Side-chain recognition between a nanobody and an autophagy-related protein

The target is an autophagy-related protein, or possibly one domain of it: MPFIQVIVEKAGKSDIPDIDKKKYLVPADLTVGQFVYVVRKRIKLGAEKAIFVFVKSTLPPTAAIMSALYEENKEEDGFLYMTYSGENTFGSH

The starting binder is a nanobody of 118 residues: QVQLVETGGGLVQPGGSLKLSCAASGSTISSLVMGWYRQAPGKQRELVATMAPDGSTSSEDSVKGRFTISRDNAKNTVYLQMNSLKPEDTAVYYCNAFREDISDDDYWGQGTQVTVSS

Backbone model:
């Protein structure tokens, strides 16, 4: 399996910039941290600004493999849904 | 504006084969993410198989090894070869397309019925 499908949306109340591209084909072996870098570049986020990327309100480990996340969390429409925010309001332990 | 038309559905016995076609117009299929979805009565529409613009493919586990997505760029057409059909494959099959490089809505065909029954 060479790729997975991902939808990325902004968490509603965050002041972080909107994303202009929501649908991604992502290499199956990409890590979460590598994908977060893609999202940073797409929203042109300044290097000093924090970004947090969630699946079902949980912050996945940066070393996690995107295809594993996809298989566990994909919806019937064939997409893994992720949300991004400038605030870590959902994911602290 | 992309338009998609599915053909090739029909009635087939369990274990049989069908090949679906999706003819596209308004854009070249090599610039689109092309997909096949299906919807059985009373169920949500589900992804079956996807083809990226570069021609690489992925399919759902429930159809893996039985269904193959392919394309003919000269005819601007995407196919779904369905083998070893089972009654649970009975559904309306839809062709879908979206542009990876811009944020716009998906394009959908009107669907073609596949019925697998004795």
């Amino acid at each position: 399996m060479p790729f997975i499908q991902v939808i990325v949306e902004k968490a509603g109340k965050s002041d972080i910039p909107d994303i202009d591209k929501k649908k991604y084909l992502v290499p199956a072996d990409l890590t979460v941290g590598q994908f977060v870098y893609v999202v940073r570049k797409r929203i042109k986020l300044g290097a000093e600004k924090a970004i947090f990327v969630f699946v079902k309100s949980t912050l996945p480990p940066t070393a996690a493999i995107m295809s594993a996340l996809y298989e566990e969390n994909k919806e019937e429409d064939g997409f893994l849904y992720m949300t991004y925010s400038g605030e870590n309001t959902f994911g602290s332990h | 504006q992309v338009q998609l038309v599915e053909t090739g559905g029909g009635l087939v016995q369990p274990g049989g084969s069908l090949k679906l076609s999706c003819a596209a117009s308004g854009s070249t299929i090599s610039s689109l993410v092309m997909g096949w979805y299906r919807q059985a009565p009373g169920k949500q529409r589900e992804l079956v198989a996807t083809m990226a613009p570069d021609g690489s493919t992925s399919s759902e586990d429930s159809v893996k090894g039985r269904f193959t997505i392919s394309r003919d760029n000269a005819k601007n057409t995407v196919y779904l070869q369905m083998n070893s059909l089972k009654p649970e494959d009975t559904a309306v099959y839809y062709c879908n397309a979206f542009r990876e490089d811009i944020s716009d809505d998906d394009y959908w065909g009107q669907g073609t019925q596949v019925t697998v029954s004795s």

Residues are numbered sequentially along each chain, not by an antibody scheme. All structures and effects on binding described here are computed, and none is measured in a laboratory.

The target's site combines strand residues, including Phe3, Gln5, Lys23, Leu25 and Phe79, with neighbouring loops. The binder's second hypervariable loop, CDR2, gathers around target Phe3, Val33 of CDR1 meets target Leu25, and CDR3 lies against target Lys21, Lys23, Leu25 and Phe79. The binder's framework residues Tyr37 and Leu47 form hydrogen bonds to the target backbone at Asp77 and Glu76, respectively.

1. For the T50V+A52Y+S103K mutant, predicted binding deteriorates sharply from that of the starting design. Binder Thr50 and Ala52 originally rest on target Phe3, while Ser103 grazes target Asp20 and Lys21. The mutant cannot be placed reliably. Tyrosine may crowd the phenyl ring, but the three mutations cannot be judged separately.

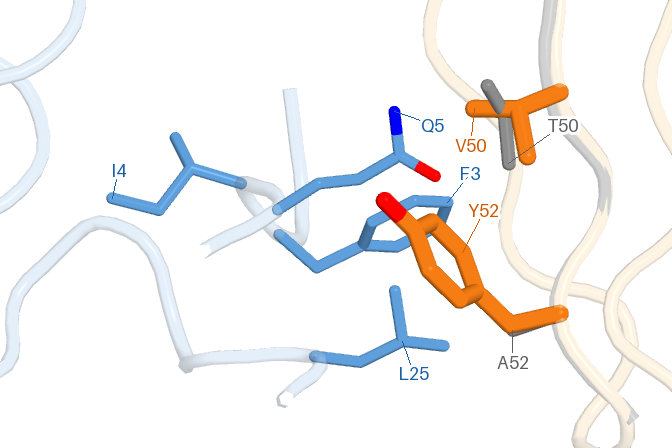
A52Y and T50V are overlaid on the earlier pose near target Phe3, Gln5 and Leu25, with old side chains gray, new ones orange and target residues blue. The close-ups each come from a single predicted structure, whose polar contacts are dashed; only those that persist from model to model count as bonds in the text.

2. Mutant E100D+I102P shows a large loss in predicted affinity. Binder Glu100 forms hydrogen bonds with target Lys21 and Leu25, whereas Ile102 has no steady partner. Aspartate shortens the side chain and proline restricts the backbone, but with no dependable model of the complex, the cause remains open.

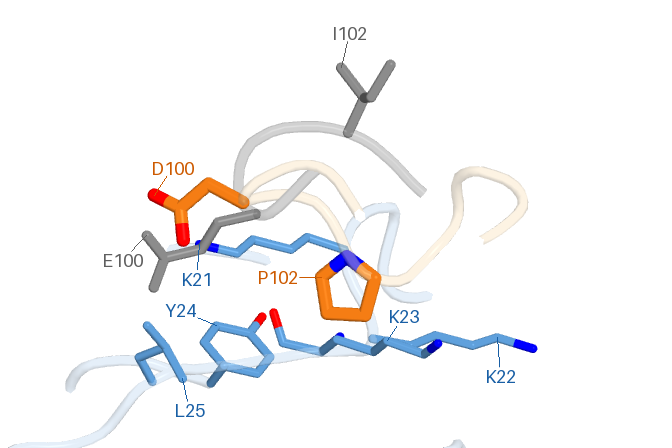
E100D and I102P are overlaid on the earlier pose beside target Lys21 to Leu25.

3. In the modelled complex, T50D+E100D+S103K binds far less favorably than the starting design. No convincing arrangement emerges. Replacing binder Thr50 with aspartate would put a charge against target Phe3, a plausible penalty, although either CDR3 mutation could also contribute.

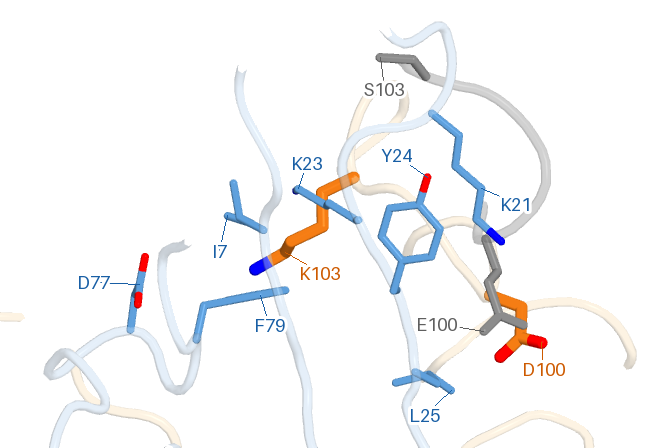
E100D and S103K are overlaid on the earlier pose near target Lys21, Lys23 and Leu25.

4. S58I+E100D pushes predicted binding upward, and this mutant becomes the best design so far. Binder Ser58 touches only target Phe3, while isoleucine also reaches Pro2 and Gln5. Binder Asp100 keeps its backbone hydrogen bond to target Lys21 and still leans on Leu25, though it loses the hydrogen bond there. Binder Arg99 gains a backbone hydrogen bond to target Lys21, and binder Glu60 loses its salt bridge with target Lys74. Broader nonpolar contact may explain the gain, but neither mutation is tested alone.

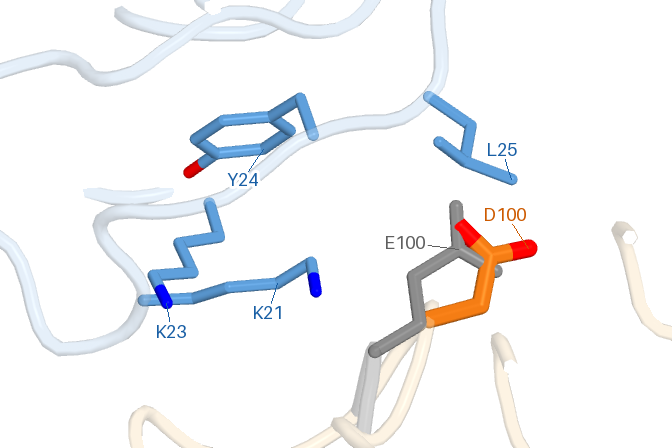
E100D is shown with target Lys21, Lys23, Tyr24 and Leu25.

5. Under V33D, the interaction is expected to be strongly disfavored relative to the best design so far. Binder Val33 lies against target Leu25, and the aspartate mutant finds no reliable position. A carboxylate beside leucine would presumably give up water without gaining a polar partner.

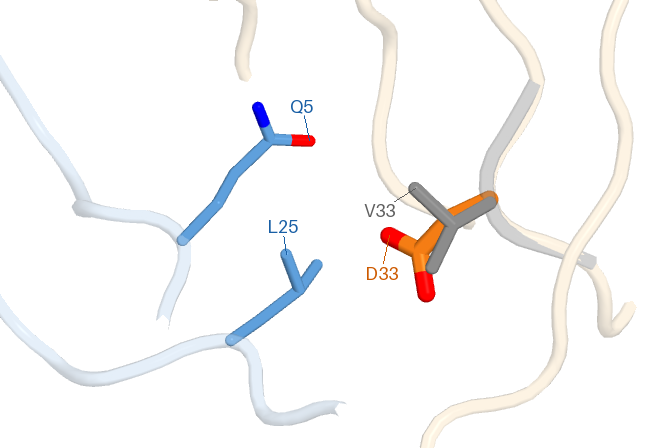
V33D is overlaid on the earlier pose near target Gln5 and Leu25.

6. For F98L+D104G+D106H, computed binding falls steeply. Binder Phe98 covers target Lys23 and Phe79, binder Asp106 forms a salt bridge with that lysine, and Asp104 makes no lasting contact. The mutant's placement is uncertain, but losing both the ring and the acid around one lysine may be costly.

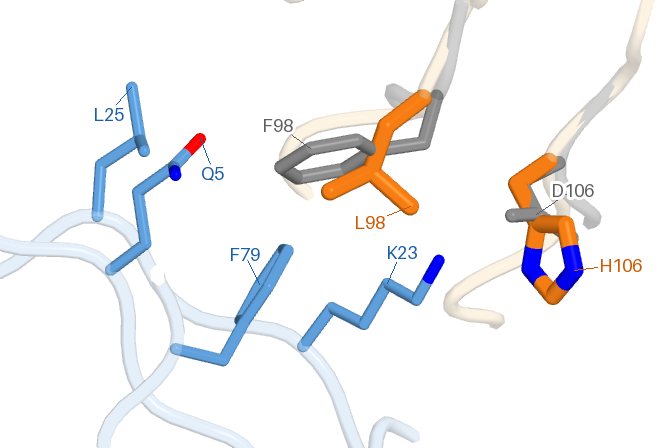
F98L and D106H are overlaid on the earlier pose near target Lys23, Leu25 and Phe79.

7. Mutant S56D shows essentially no change in predicted affinity and is not kept. Binder Ser56 touches target Pro2; aspartate also reaches Phe3, and binder Asp100 gains a salt bridge with target Lys21. The position appears to tolerate charge, but the added contacts bring no evident benefit.

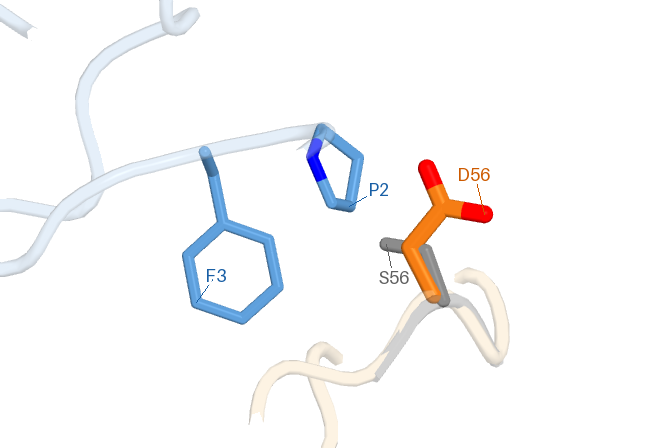
S56D is shown with target Pro2 and Phe3.

8. As modelled, T50N+S103T+D106R binds much less favorably than the best design so far. In that design, binder Thr50 contacts target Phe3 and forms a hydrogen bond to Gln5, while binder Ser103 is peripheral. The mutant's contacts cannot be trusted. Arginine would replace the salt bridge to target Lys23 with like charges, one possible cause of the loss.

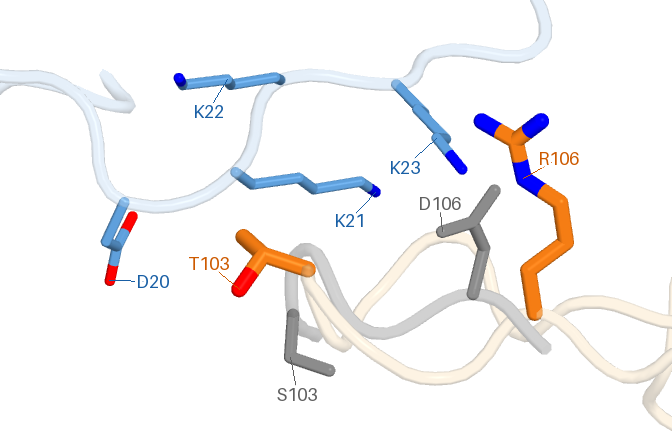
D106R and S103T are shown with target Asp20 to Lys23.

9. D101L+I102P pushes predicted binding downward. Both original residues only brush target Lys21 and Arg42. Binder Leu101 gains a backbone hydrogen bond to target Lys21, but the proline remains marginal and binder Asp100 no longer rests on target Leu25. The loop may be shifting at the expense of a useful contact.

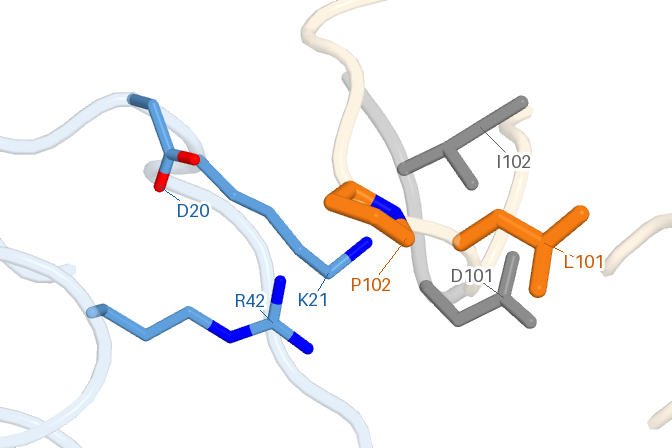
D101L and I102P are shown with target Asp20, Lys21 and Arg42.

10. Under T50L+D106R, the interaction is predicted to be heavily disfavored, with no well-defined complex. Leucine cannot supply threonine's side-chain hydrogen bond to target Gln5, and arginine again reverses the charge facing target Lys23. Either mutation, or both, could be responsible.

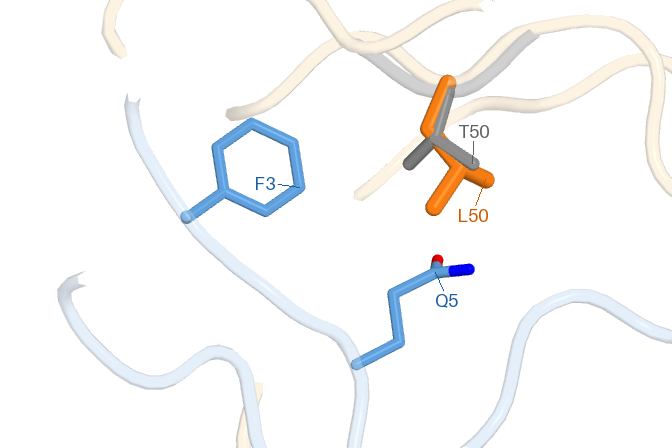
T50L is overlaid on the earlier pose near target Phe3 and Gln5.

11. For F98W+D101L+I102P, predicted binding improves, and all three mutations are carried forward. Binder Trp98 keeps phenylalanine's contacts with target Lys23 and Phe79 and adds Tyr24 and Leu25. Target Lys21 now supports binder Pro102 and forms a salt bridge with binder Asp100, though it loses its hydrogen bond to Arg99 and scarcely meets Leu101. Binder Asp61 comes near the like charge of target Glu71. Since this mutant differs from mutant 9 only by F98W, tryptophan earns the credit in this background, probably because its larger ring covers more of the strand surface.

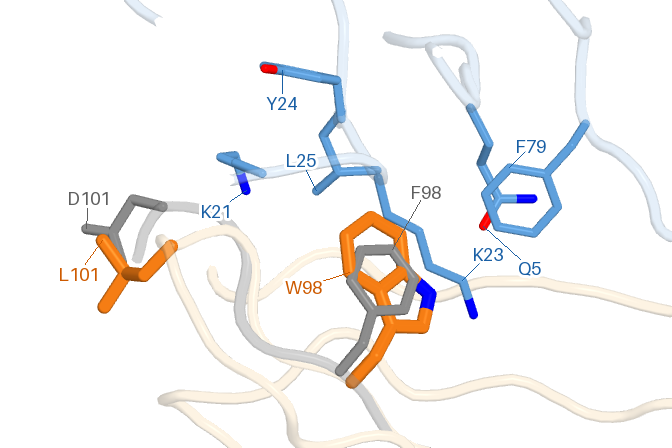
F98W and D101L are shown with target Lys21, Lys23, Tyr24, Leu25 and Phe79.

12. Mutant I58T shows a gain in predicted affinity and becomes the best design so far. Threonine retains isoleucine's contacts with target Pro2 and Phe3 and adds Met1. Binder Trp98 now touches target Gln5 and forms a hydrogen bond to it, while binder Thr50 loses its packing there. Binder Pro102 also reaches target Asp20. A smaller side chain that is still branched may let the interface settle more closely.

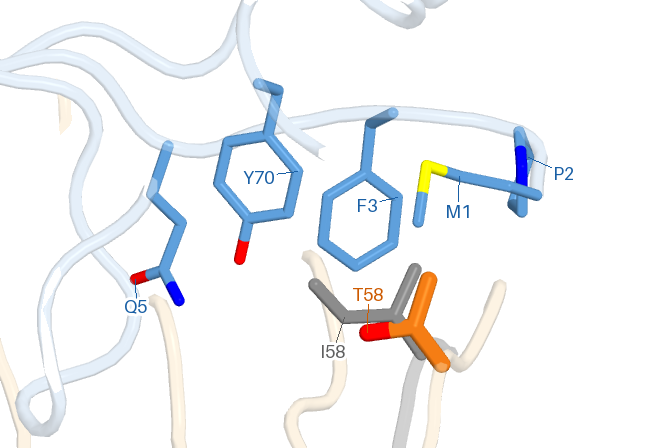
I58T is shown with target Met1, Pro2, Phe3 and Gln5.

13. In the calculations, W98E binds far less favorably than the best design so far. The mutant has no credible docking position. Glutamate might in principle pair with target Lys23, but it apparently cannot replace a ring that also spans target Gln5, Tyr24, Leu25 and Phe79.

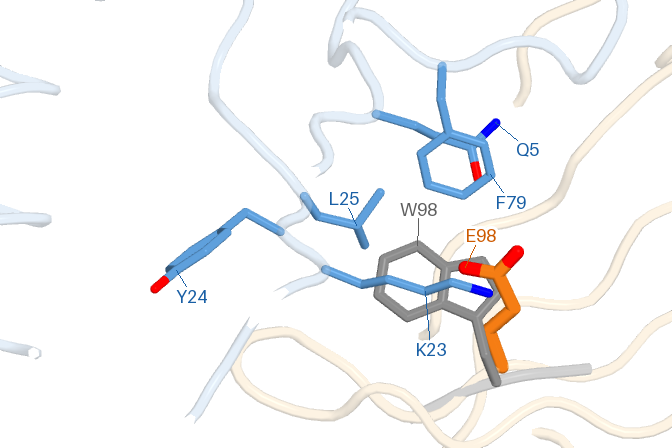
W98E is overlaid on the earlier pose among target Gln5, Lys23, Tyr24, Leu25 and Phe79.

14. T57L+P102Y pushes predicted binding sharply downward. Binder Thr57 only skims target Pro2 and Phe3, whereas binder Pro102 sits against target Asp20 and Lys21. The new contacts are unresolved. Removing proline may loosen CDR3, although the leucine cannot be ruled out.

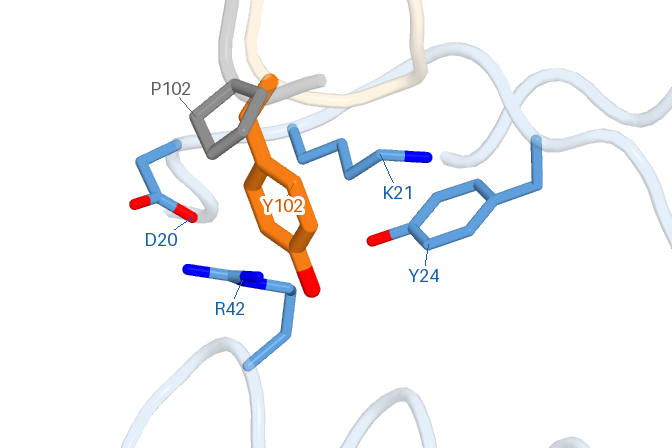
P102Y is overlaid on the earlier pose near target Asp20, Lys21, Tyr24 and Arg42.

15. Under T58S, the interaction is expected to be greatly disfavored. Threonine lies against target Met1, Pro2 and Phe3, but serine hardly reaches Phe3, and binder Pro102 loses its contact with target Asp20. The two side chains differ by a single methyl group, which appears to secure the packing against the target's N-terminus.

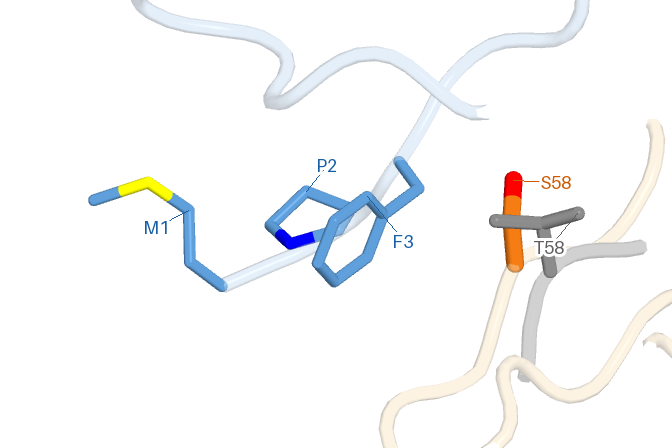
T58S is shown with target Met1, Pro2 and Phe3.

16. For A52L+T57S, predicted binding deteriorates greatly. Binder Leu52 reaches target Met1, Pro2 and Phe3, where alanine meets only Phe3, and binder position 57 stays marginal. However, binder Thr50 loses both target Phe3 and its hydrogen bond to Gln5, and binder Thr58 loses target Pro2. The bulkier leucine may gain its contacts by displacing its neighbours, though it is not tested alone.

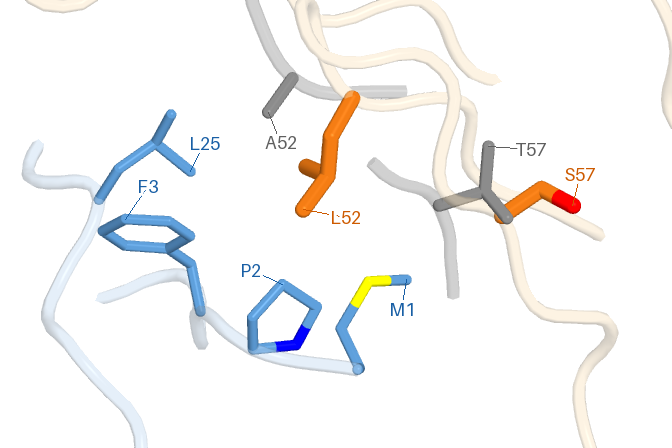
A52L and T57S are shown with target Met1, Pro2, Phe3 and Leu25.

The best design overall is mutant 12, which carries S58T+F98W+E100D+D101L+I102P relative to the start. It has a confidently modelled interface and far better predicted binding than the starting design.

Its sequence is: QVQLVETGGGLVQPGGSLKLSCAASGSTISSLVMGWYRQAPGKQRELVATMAPDGSTTSEDSVKGRFTISRDNAKNTVYLQMNSLKPEDTAVYYCNAWRDLPSDDDYWGQGTQVTVSS

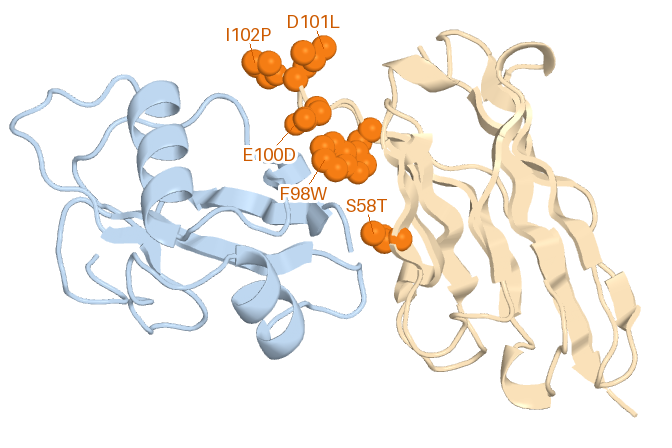
The whole final complex is shown with the target pale blue, the binder pale orange and the side chains that differ from the start as orange spheres.

Against this target, the predictions favor a large aromatic side chain at binder position 98, where tryptophan covers target Lys23, Tyr24, Leu25 and Phe79 and forms a hydrogen bond to Gln5. At binder position 58 they favor a compact, branched side chain against target Met1 to Phe3, with threonine ahead of isoleucine and far ahead of serine. At position 33 they favor nonpolar valine over an acid opposite target Leu25.

Other preferences rest on combined mutations and are less certain. The binder appears best served by Thr50 and a small Ala52 beside target Phe3, by Asp100 and Asp106 opposite target Lys21 and Lys23, and by Pro102 against target Asp20 and Lys21. Context matters, since E100D+I102P fares badly in the starting design, yet both mutations belong to the final one. The framework hydrogen bonds from binder Tyr37 and Leu47 persist, but no mutation tests them.

The predictions argue against acids at binder positions 33 and 98 and against removing the methyl group at 58. More tentatively, they also argue against added bulk at 52 and a positive charge at 106.